# Redesigning an antibody against a Fis-like protein

The target is a putative Fis-like DNA-binding protein from bacteria: MTQNNLDSLNETKISLRENVAEVMRHYFASLKGEEPCNVYDFFLDEIEEPLLTVVMKYTRNNQSEAARILGVSRGTLRTMLKKFDML

The starting antibody Fv, numbered sequentially along each chain, is: VH: QVQLVQSGAEVKKPGASVKVSCKASGYSVTERSIHWVRQAPGQGLEWMGTISGHNGRTNYAQKFQGRVSMTRDTSTSTVYMELSSLRYEDTAVYYCARLIPLLGLEEDDDDDDYRHYWGQGTLVTVSS VL: QSVLTQPASVSGSPGQSITISCTGTSSDVEDYFGISWYQQHPGKAPKLMIYEESKRLSGVSSRFSGSKSGNTASLTISGLQAEDEADYYCFSFGLYNTVVFGGGTKLTVL

Modelled complex:
């Protein structure tokens, strides 16, 4: 995946990076005095689950192919899938 | 042994709320999602929603959006389903269940971590 | 509502074979996770019998078999016995840990 691919998919002509920043600014602004916590894991989960969903559909549940596309080991993929009840 | 043990039967009036508990033993509720499924007398199974084991994220069936709340207490390995603004048609047996896609299982995956388990069910009766 | 359609009831005599159908609207999600089958006797929680259209869980009688053709999954019970009288549900997972149940089929053994 290249930067040009990501930019071309942005309907608002705002890069993926800018959208992430905007979502996070909105999150911090909405806290109403609560302490932010687990922001990294929360954000990572919000990205990983839909990414896995799309890639697994694209490969028709071929875990070896999905792992190659994602750039991770098959063992890492299976751990990620189990985390989201996809395995 | 994996078990899901639910709280006892309840009788509620219309407009009230009910909160059903589901205690997991033999594993932790942080390991797998718990689904809630209800069954009205003489009717089929109706999925209500799920709470993620990994991060506690909920996903509710559209029919129950706004009336259902699923929470958990990881220290007691217990999940809860609360249904508000009860109506007569909410009379049903409510099940918690650990449901897992078994897609792509390998032969050495056959352990308790890849099995479905259902609680015994909790009858909630809504009557005047 | 459910996107998986089952007949409301089927019946058969002891020793016969019967088939219960489960027809879905074409969905990326049902194709991805496959169709599973539950058996439910009155007053009891459902019991998973078949997963991935045709794979039998350990301990489930070989009289139960599953198949799929196009958008229709089928559960076949051969050598029908009185204890097979129950409700049968097909189901599938959807995106983001959602679940779809079929409407259920009441099997009567005459």
């Amino acid at each position: 995946m290249t930067q040009n691919n990501l930019d071309s998919l942005n309907e608002t002509k705002i890069s993926l990076r800018e959208n992430v920043a905007e979502v996070m600014r909105h999150y911090f602004a909405s806290l109403k005095g609560e302490e932010p916590c687990n922001v990294y894991d929360f954000f990572l989960d919000e990205i990983e689950e839909p990414l896995l969903t799309v890639v697994m559909k694209y490969t028709r549940n071929n875990q070896s192919e999905a792992a190659r596309i994602l750039g991770v080991s098959r063992g890492t993929l299976r751990t990620m899938l189990k985390k989201f009840d996809m395995l | 042994q994996v078990q899901l043990v639910q709280s006892g039967a309840e009788v509620k009036k219309p407009g009230a709320s009910v909160k059903v508990s589901c205690k997991a033993s033999g594993y932790s509720v942080t390991e797998r999602s718990i689904h809630w499924v209800r069954q009205a007398p003489g009717q089929g199974l109706e999925w209500m929603g799920t709470i993620s084991g990994h991060n506690g994220r909920t996903n509710y069936a559209q029919k129950f959006q706004g009336r259902v709340s699923m929470t958990r207490d990881t220290s007691t390995s217990t999940v809860y389903m609360e249904l508000s603004s009860l109506r007569y048609e909410d009379t049903a047996v409510y099940y918690c269940a650990r449901l897992i896609p078994l897609l792509g299982l390998e032969e050495d995956d056959d352990d308790d971590d890849y099995r479905h388990y259902w609680g015994q069910g909790t009858l909630v009766t809504v009557s005047s | 509502q459910s996107v998986l359609t089952q007949p409301a009831s089927v019946s058969g005599s002891p020793g016969q074979s019967i088939t219960i159908s489960c027809t879905g609207t074409s969905s990326d999600v049902e194709d991805y996770f496959g169709i599973s089958w539950y058996q439910q006797h009155p007053g009891k929680a459902p019991k998973l019998m078949i997963y991935e259209e045709s794979k039998r869980l350990s301990g489930v009688s070989s009289r139960f078999s599953g198949s799929k053709s196009g958008n229709t999954a089928s559960l076949t019970i051969s050598g029908l016995q009185a204890e097979d009288e129950a409700d049968y549900y097909c189901f599938s997972f959807g995106l983001y840990n959602t679940v779809v149940f079929g409407g259920g089929t009441k099997l009567t053994v005459l």

All structures and binding outcomes here are computed predictions, not measurements.

## 1. Heavy R57->G

Does heavy R57->G help the antibody attach to the target?

No, it is predicted to attach less well. In CDR-H2, R57 forms a salt bridge with target E46. Glycine has no side chain to reach that helical glutamate and makes no lasting contact, so the lost charge pair probably explains the decline. The starting design remains the current lead.

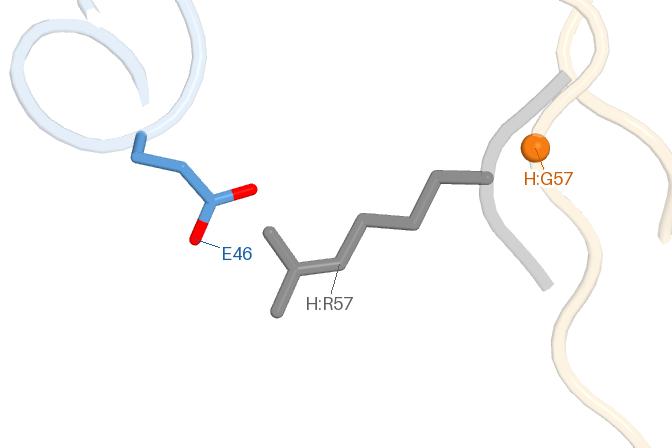
Heavy R57->G beside target E46, with the old side chain gray, the new one orange and the target blue. Throughout, dashed lines are the polar contacts of just the one model drawn; only those that persist from model to model count as bonds in the text.

## 2. Heavy N55->Q and L103->D

If we introduce heavy N55->Q and L103->D, should we expect improvement?

No, expect a decline. N55 in CDR-H2 hydrogen-bonds to target D45, whereas the longer glutamine only grazes target D41 and D45. L103 in CDR-H3 rests against target N61, but the charged aspartate merely brushes target L87. Either loss could be responsible, and neither substitution is kept.

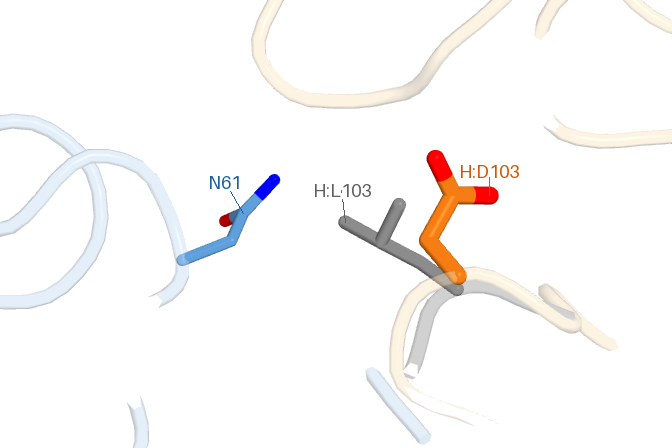
Heavy L103->D with target N61.

## 3. Heavy R32->K and H54->W

Weaker or stronger: the antibody with heavy R32->K and H54->W?

Neither, in the prediction. Lysine at CDR-H1 position 32 keeps arginine's hydrogen bond to the target L87 backbone but loses its salt bridge with target D85. In CDR-H2, histidine's hydrogen bond to target D45 gives way to tryptophan lying against target D45 and F84. The antibody repositions, and new CDR-H3 contacts with target M86 and L87 may offset the losses. The current lead stands.

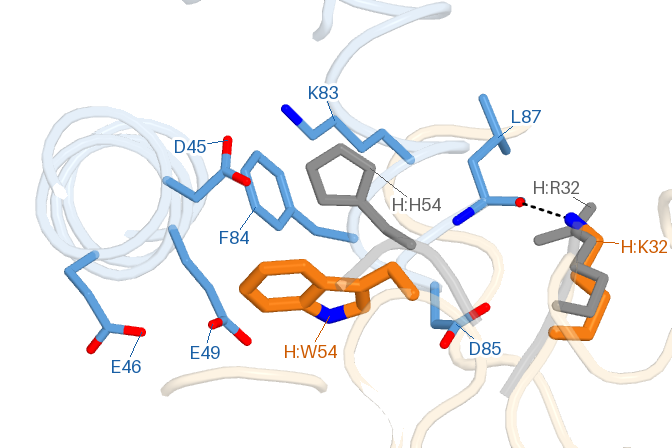
Heavy H54->W and R32->K among target residues including D45, F84, D85 and L87.

## 4. Light L95->F

After light L95->F, does the antibody attach better than before?

Yes, it is predicted to attach better. Leucine in CDR-L3 touches only target T53, while phenylalanine also reaches target K57 and M86. The broad ring plausibly covers more of the nonpolar surface these side chains offer, including the lysine's hydrocarbon stem. This variant becomes the current lead.

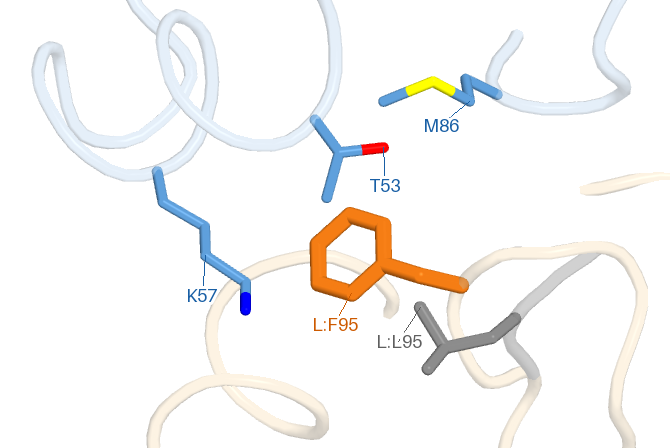
Light L95->F with target T53, K57 and M86.

## 5. Heavy L105->K

Should we expect heavy L105->K to improve the design?

No, expect no meaningful change. Neither leucine nor lysine holds a contact from this CDR-H3 position, so the added charge apparently has no partner. Heavy Y114 loses a hydrogen bond to target K82 without evident cost. The substitution is set aside.

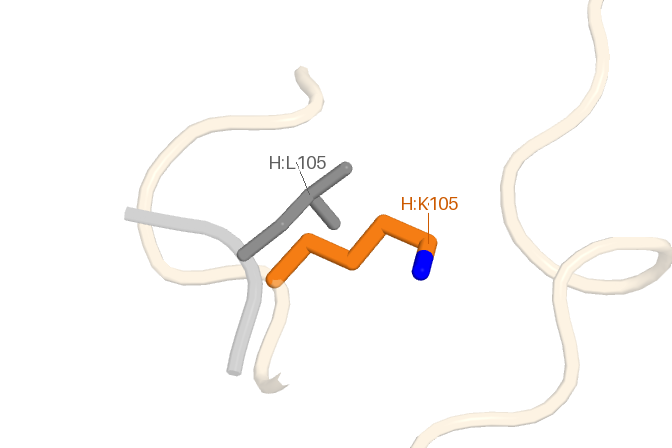
Heavy L105->K, with no target residue close enough to be drawn.

## 6. Heavy P101->Q and light E30->G

Is binding weaker or stronger with heavy P101->Q and light E30->G?

Stronger, as modelled. P101 in CDR-H3 simply rests against target D85. Glutamine, which has the backbone NH that proline lacks, makes a backbone-to-backbone hydrogen bond with D85 and leans on target M86. The antibody settles differently: heavy L102 pairs with the M86 backbone and heavy I100 meets target L87, although light Y32 and F95 give up some packing.

Light position 30, in CDR-L1, has no lasting contact either way. Backbone pairing is the likelier explanation, but the substitutions are not tested apart. Both enter the current lead.

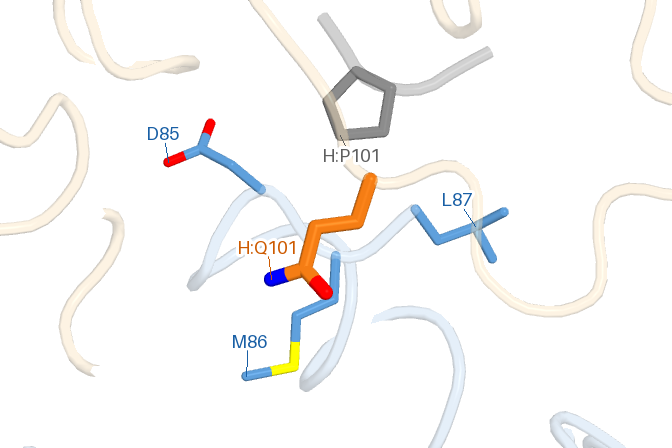
Heavy P101->Q beside target D85, M86 and L87.

## 7. Heavy L105->K and light Y96->F

Do heavy L105->K and light Y96->F together improve attachment?

Yes, better attachment is predicted. Heavy position 105 skims target Q63 and L87 with either side chain. In CDR-L3, tyrosine only grazes target E49, while phenylalanine sits against target P50, a suitable partner for a nonpolar ring. Light F95 also gains contact with target V54, and heavy R32 re-forms its salt bridge with target D85.

Since L105->K alone was neutral, Y96->F is the likelier contributor, though that test used an earlier design. Both are carried into the current lead.

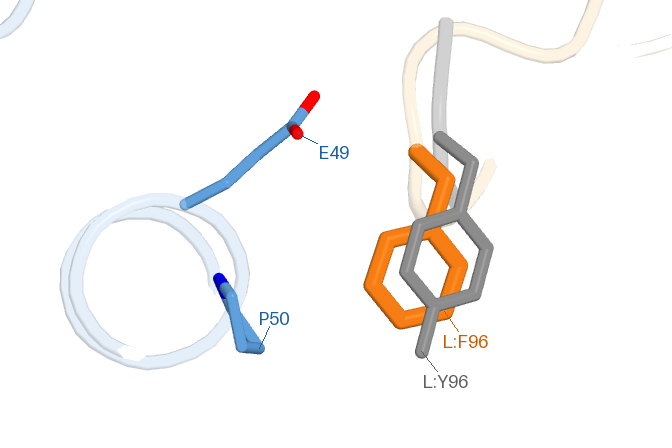
Light Y96->F with target E49 and P50.

## 8. Heavy L99->V and light F95->H

Can we expect a gain from heavy L99->V and light F95->H?

No, a decline is expected. Heavy position 99 in CDR-H3 is only marginally in touch with target D85, before and after. Light F95 lies against target T53 and V54, whereas the smaller, more polar histidine just skims T53 and K57. That fits a preference for a large nonpolar ring, although the valine may contribute too. Both are dropped.

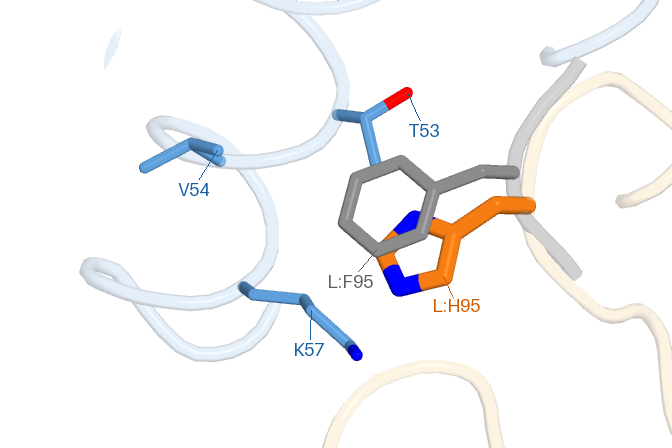
Light F95->H with target T53, V54 and K57.

## 9. Heavy G104->Y and Y114->H

Weaker or stronger: the variant with heavy G104->Y and Y114->H?

Weaker, by prediction. Both positions lie in CDR-H3. The G104 backbone hydrogen-bonds to target Q63, and tyrosine there holds no contact. Y114 hydrogen-bonds to target R78 and K82 and nestles against K82 and L87, while the shorter histidine retains only a glancing touch on L87. Either change could account for the decline, and the current lead stays.

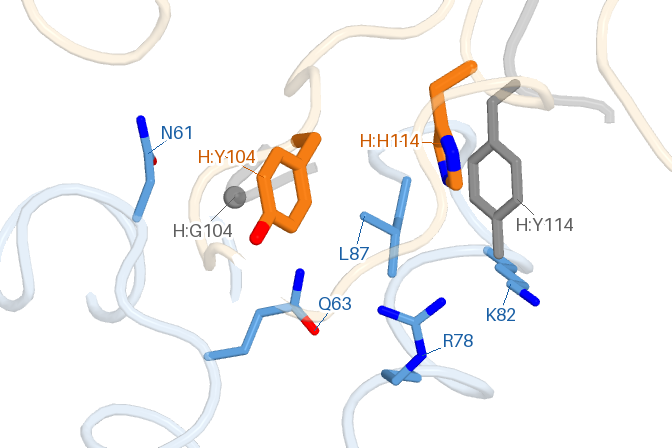
Heavy Y114->H and G104->Y with target N61, Q63, R78, K82 and L87.

## 10. Heavy L103->Y

Does the antibody attach better after heavy L103->Y?

No, it attaches less well in the model. L103 now fits among target M56, N61 and M86, with backbone hydrogen bonds to Q63 and M86. Tyrosine preserves most of this but loses N61, as does light E52, and heavy Y114 lets go of target K82. The larger ring may suit this space less well, so leucine is retained.

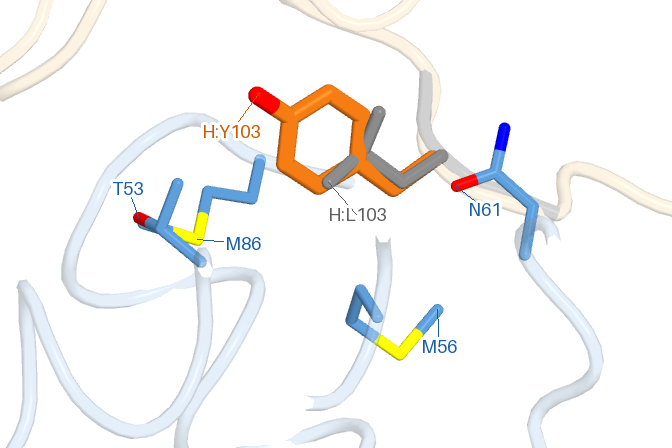
Heavy L103->Y among target T53, M56, N61 and M86.

## 11. Heavy L102->F and D113->E

If we introduce heavy L102->F and D113->E, is improvement expected?

No, expect a decline. Phenylalanine loses the backbone pairing of L102 with target M86, although heavy G104 picks up such a bond. Further along CDR-H3, D113 forms a salt bridge with target K82 that glutamate fails to hold. Having the right charge seems insufficient here, though the two effects cannot be separated. Neither substitution is kept.

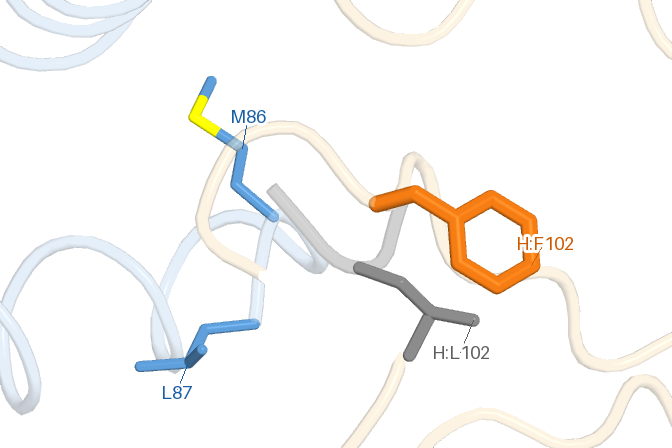
Heavy L102->F beside target M86 and L87.

## 12. Heavy E106->Y and light Y32->W

Do heavy E106->Y and light Y32->W make binding weaker or stronger?

Weaker, as computed. E106 in CDR-H3 forms a salt bridge with target R74, which the uncharged tyrosine only brushes. In CDR-L1, tryptophan keeps Y32's packing against target K57 but loses its backbone hydrogen bond. It also reaches target V54, while light F95 loses that contact. The missing charge pair and competition between rings are both plausible causes. The current lead is unchanged.

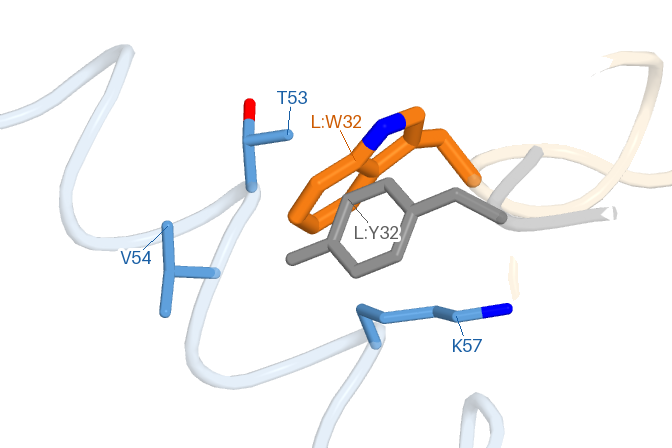
Light Y32->W with target T53, V54 and K57.

## 13. Heavy G104->N

Does heavy G104->N leave the antibody better attached?

No, it is predicted to attach far less well. Glycine's backbone hydrogen bond to target Q63 disappears, and asparagine only grazes target N61 and Q63. Neighboring heavy L103 also loses its backbone bonds to target Q63 and M86. Since tyrosine at 104 likewise lost the Q63 bond, this stretch probably depends on glycine's small size or backbone freedom. Glycine stays.

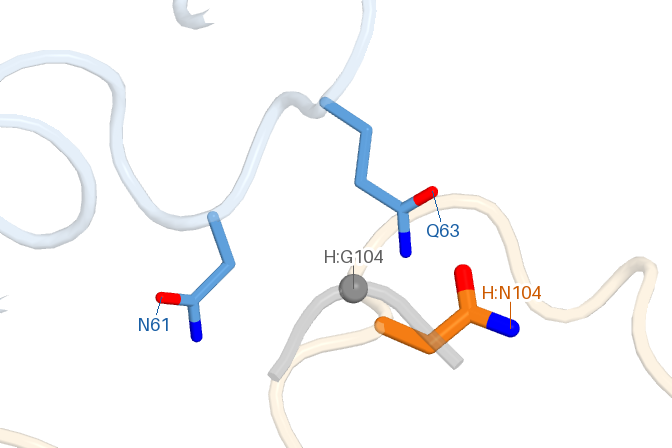
Heavy G104->N with target N61 and Q63.

## 14. Heavy N55->D

Would we expect the design to improve with heavy N55->D?

No, the expectation is a decline. Asparagine can donate a hydrogen bond to target D45. Aspartate has almost the same shape but instead puts one negative charge beside another. With glutamine also missing this bond, the site seems to prefer a short donor, and N55 is retained.

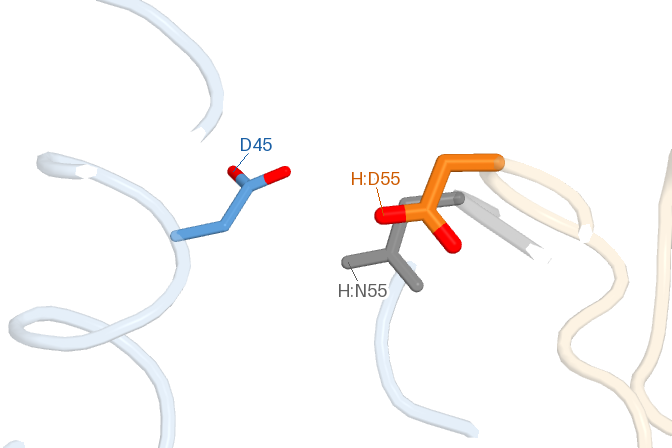
Heavy N55->D facing target D45.

## 15. Heavy Q101->N and L103->I

Weaker or stronger: the antibody carrying heavy Q101->N and L103->I?

Much weaker, in the prediction. The shorter asparagine keeps the backbone bond to target D85 but no longer lies against target M86. Isoleucine still meets target M56 and M86 but loses N61 and the backbone bond to Q63. Between them, heavy L102 loses its pairing with M86. Side-chain length and branching may both matter in this closely fitted loop, but their shares are unknown. Both are discarded.

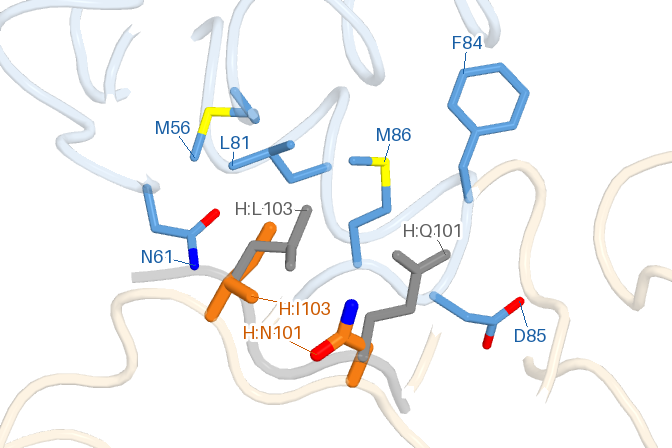
Heavy L103->I and Q101->N among target residues including M56, N61, D85 and M86.

## 16. Light D31->N

Is attachment any better after light D31->N?

No, it is predicted to be about as before. Neither side chain at this CDR-L1 position engages the target consistently, which probably explains why removing the charge matters little. The current lead keeps aspartate.

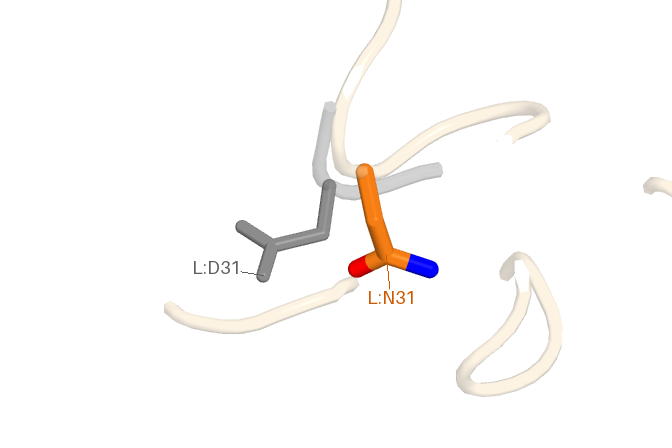
Light D31->N, with no target residue near enough to be drawn.

## 17. Light D31->N and Y32->F

Should light D31->N combined with Y32->F bring an improvement?

No, expect no meaningful change. Light position 31 again has no lasting contact. Phenylalanine at 32 keeps the packing against target K57 and adds V54, while the backbone hydrogen bond to K57 goes. As D31->N alone is neutral, the tyrosine hydroxyl appears dispensable. Neither substitution is adopted.

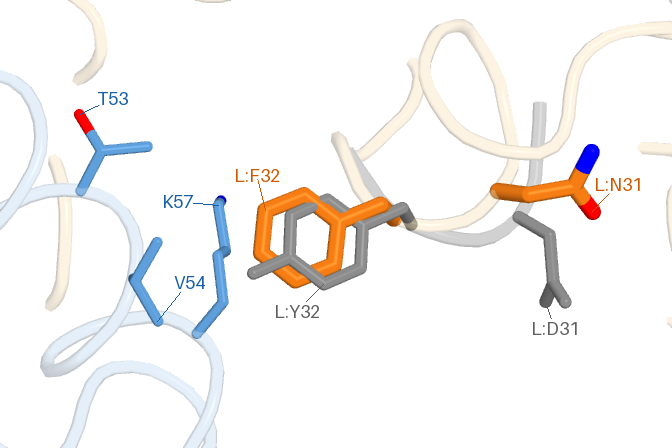
Light Y32->F and D31->N with target T53, V54 and K57.

## 18. Heavy R32->K and light D31->E

Is the design weaker or stronger with heavy R32->K and light D31->E?

Weaker, as modelled. Lysine preserves arginine's hydrogen bonds to the backbone of target K82 and L87 but loses the D85 salt bridge. Light E31 gains a backbone hydrogen bond to target K57, while heavy L103 loses its hold on target N61 and Q63. Arginine's broader head may serve several partners better, but R32->K was also part of a neutral variant, so it cannot take the blame with certainty. The current lead stays.

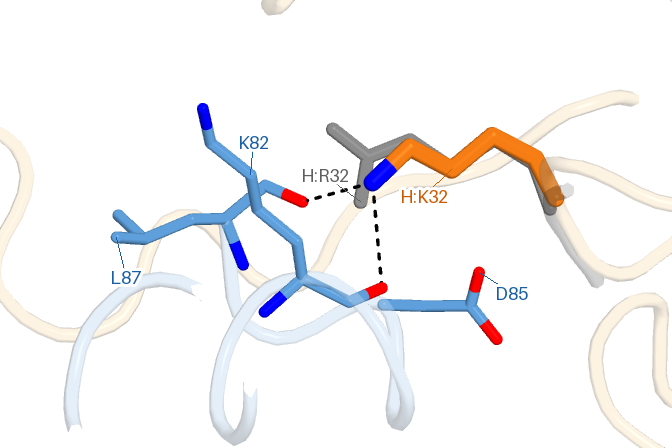
Heavy R32->K with target K82, D85 and L87.

## The final design

Variant 7 is the best overall, predicted to bind far better than the start and with a confidently modelled interface. It carries heavy P101->Q and L105->K, and light E30->G, L95->F and Y96->F.

Its sequence is: VH: QVQLVQSGAEVKKPGASVKVSCKASGYSVTERSIHWVRQAPGQGLEWMGTISGHNGRTNYAQKFQGRVSMTRDTSTSTVYMELSSLRYEDTAVYYCARLIQLLGKEEDDDDDDYRHYWGQGTLVTVSS VL: QSVLTQPASVSGSPGQSITISCTGTSSDVGDYFGISWYQQHPGKAPKLMIYEESKRLSGVSSRFSGSKSGNTASLTISGLQAEDEADYYCFSFGFFNTVVFGGGTKLTVL

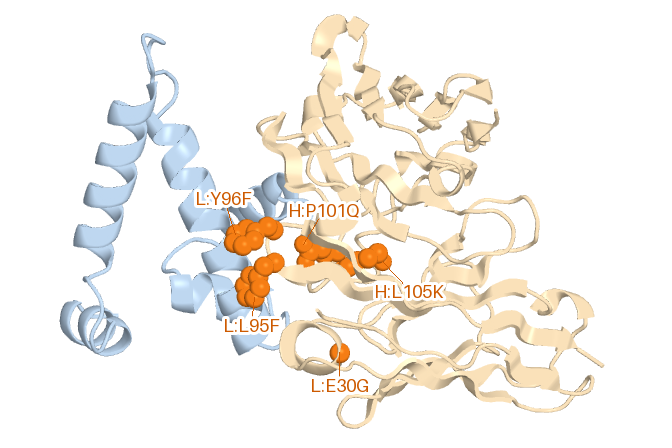
The final complex, with the target pale blue, the antibody pale orange and the side chains that differ from the start as orange spheres.

## What does this target want from a binder?

The predictions favor a CDR-H3 whose backbone pairs with target D85 and M86 and hydrogen-bonds to Q63. That means glutamine at heavy 101, leucines at 102 and 103, and glycine at 104. Along the target helix bearing P50, T53 and V54, they favor nonpolar rings at light 95 and 96, with tyrosine or phenylalanine at light 32 against target K57.

Around these, the favored design matches charges: heavy R57 with target E46, heavy R32 with D85, and heavy E106, D109 and D113 with R74, R78 and K82 respectively. Heavy H54 and N55 hydrogen-bond to target D45, heavy S33 to D85, and heavy Y114 to R78 and K82.

The clearest things to avoid are a side chain at heavy 104, a bulky ring at heavy 103, a negative charge facing target D45 and the loss of heavy R57. Even conservative substitutions in CDR-H3 appear risky, while heavy 105 and light 31 seem more tolerant.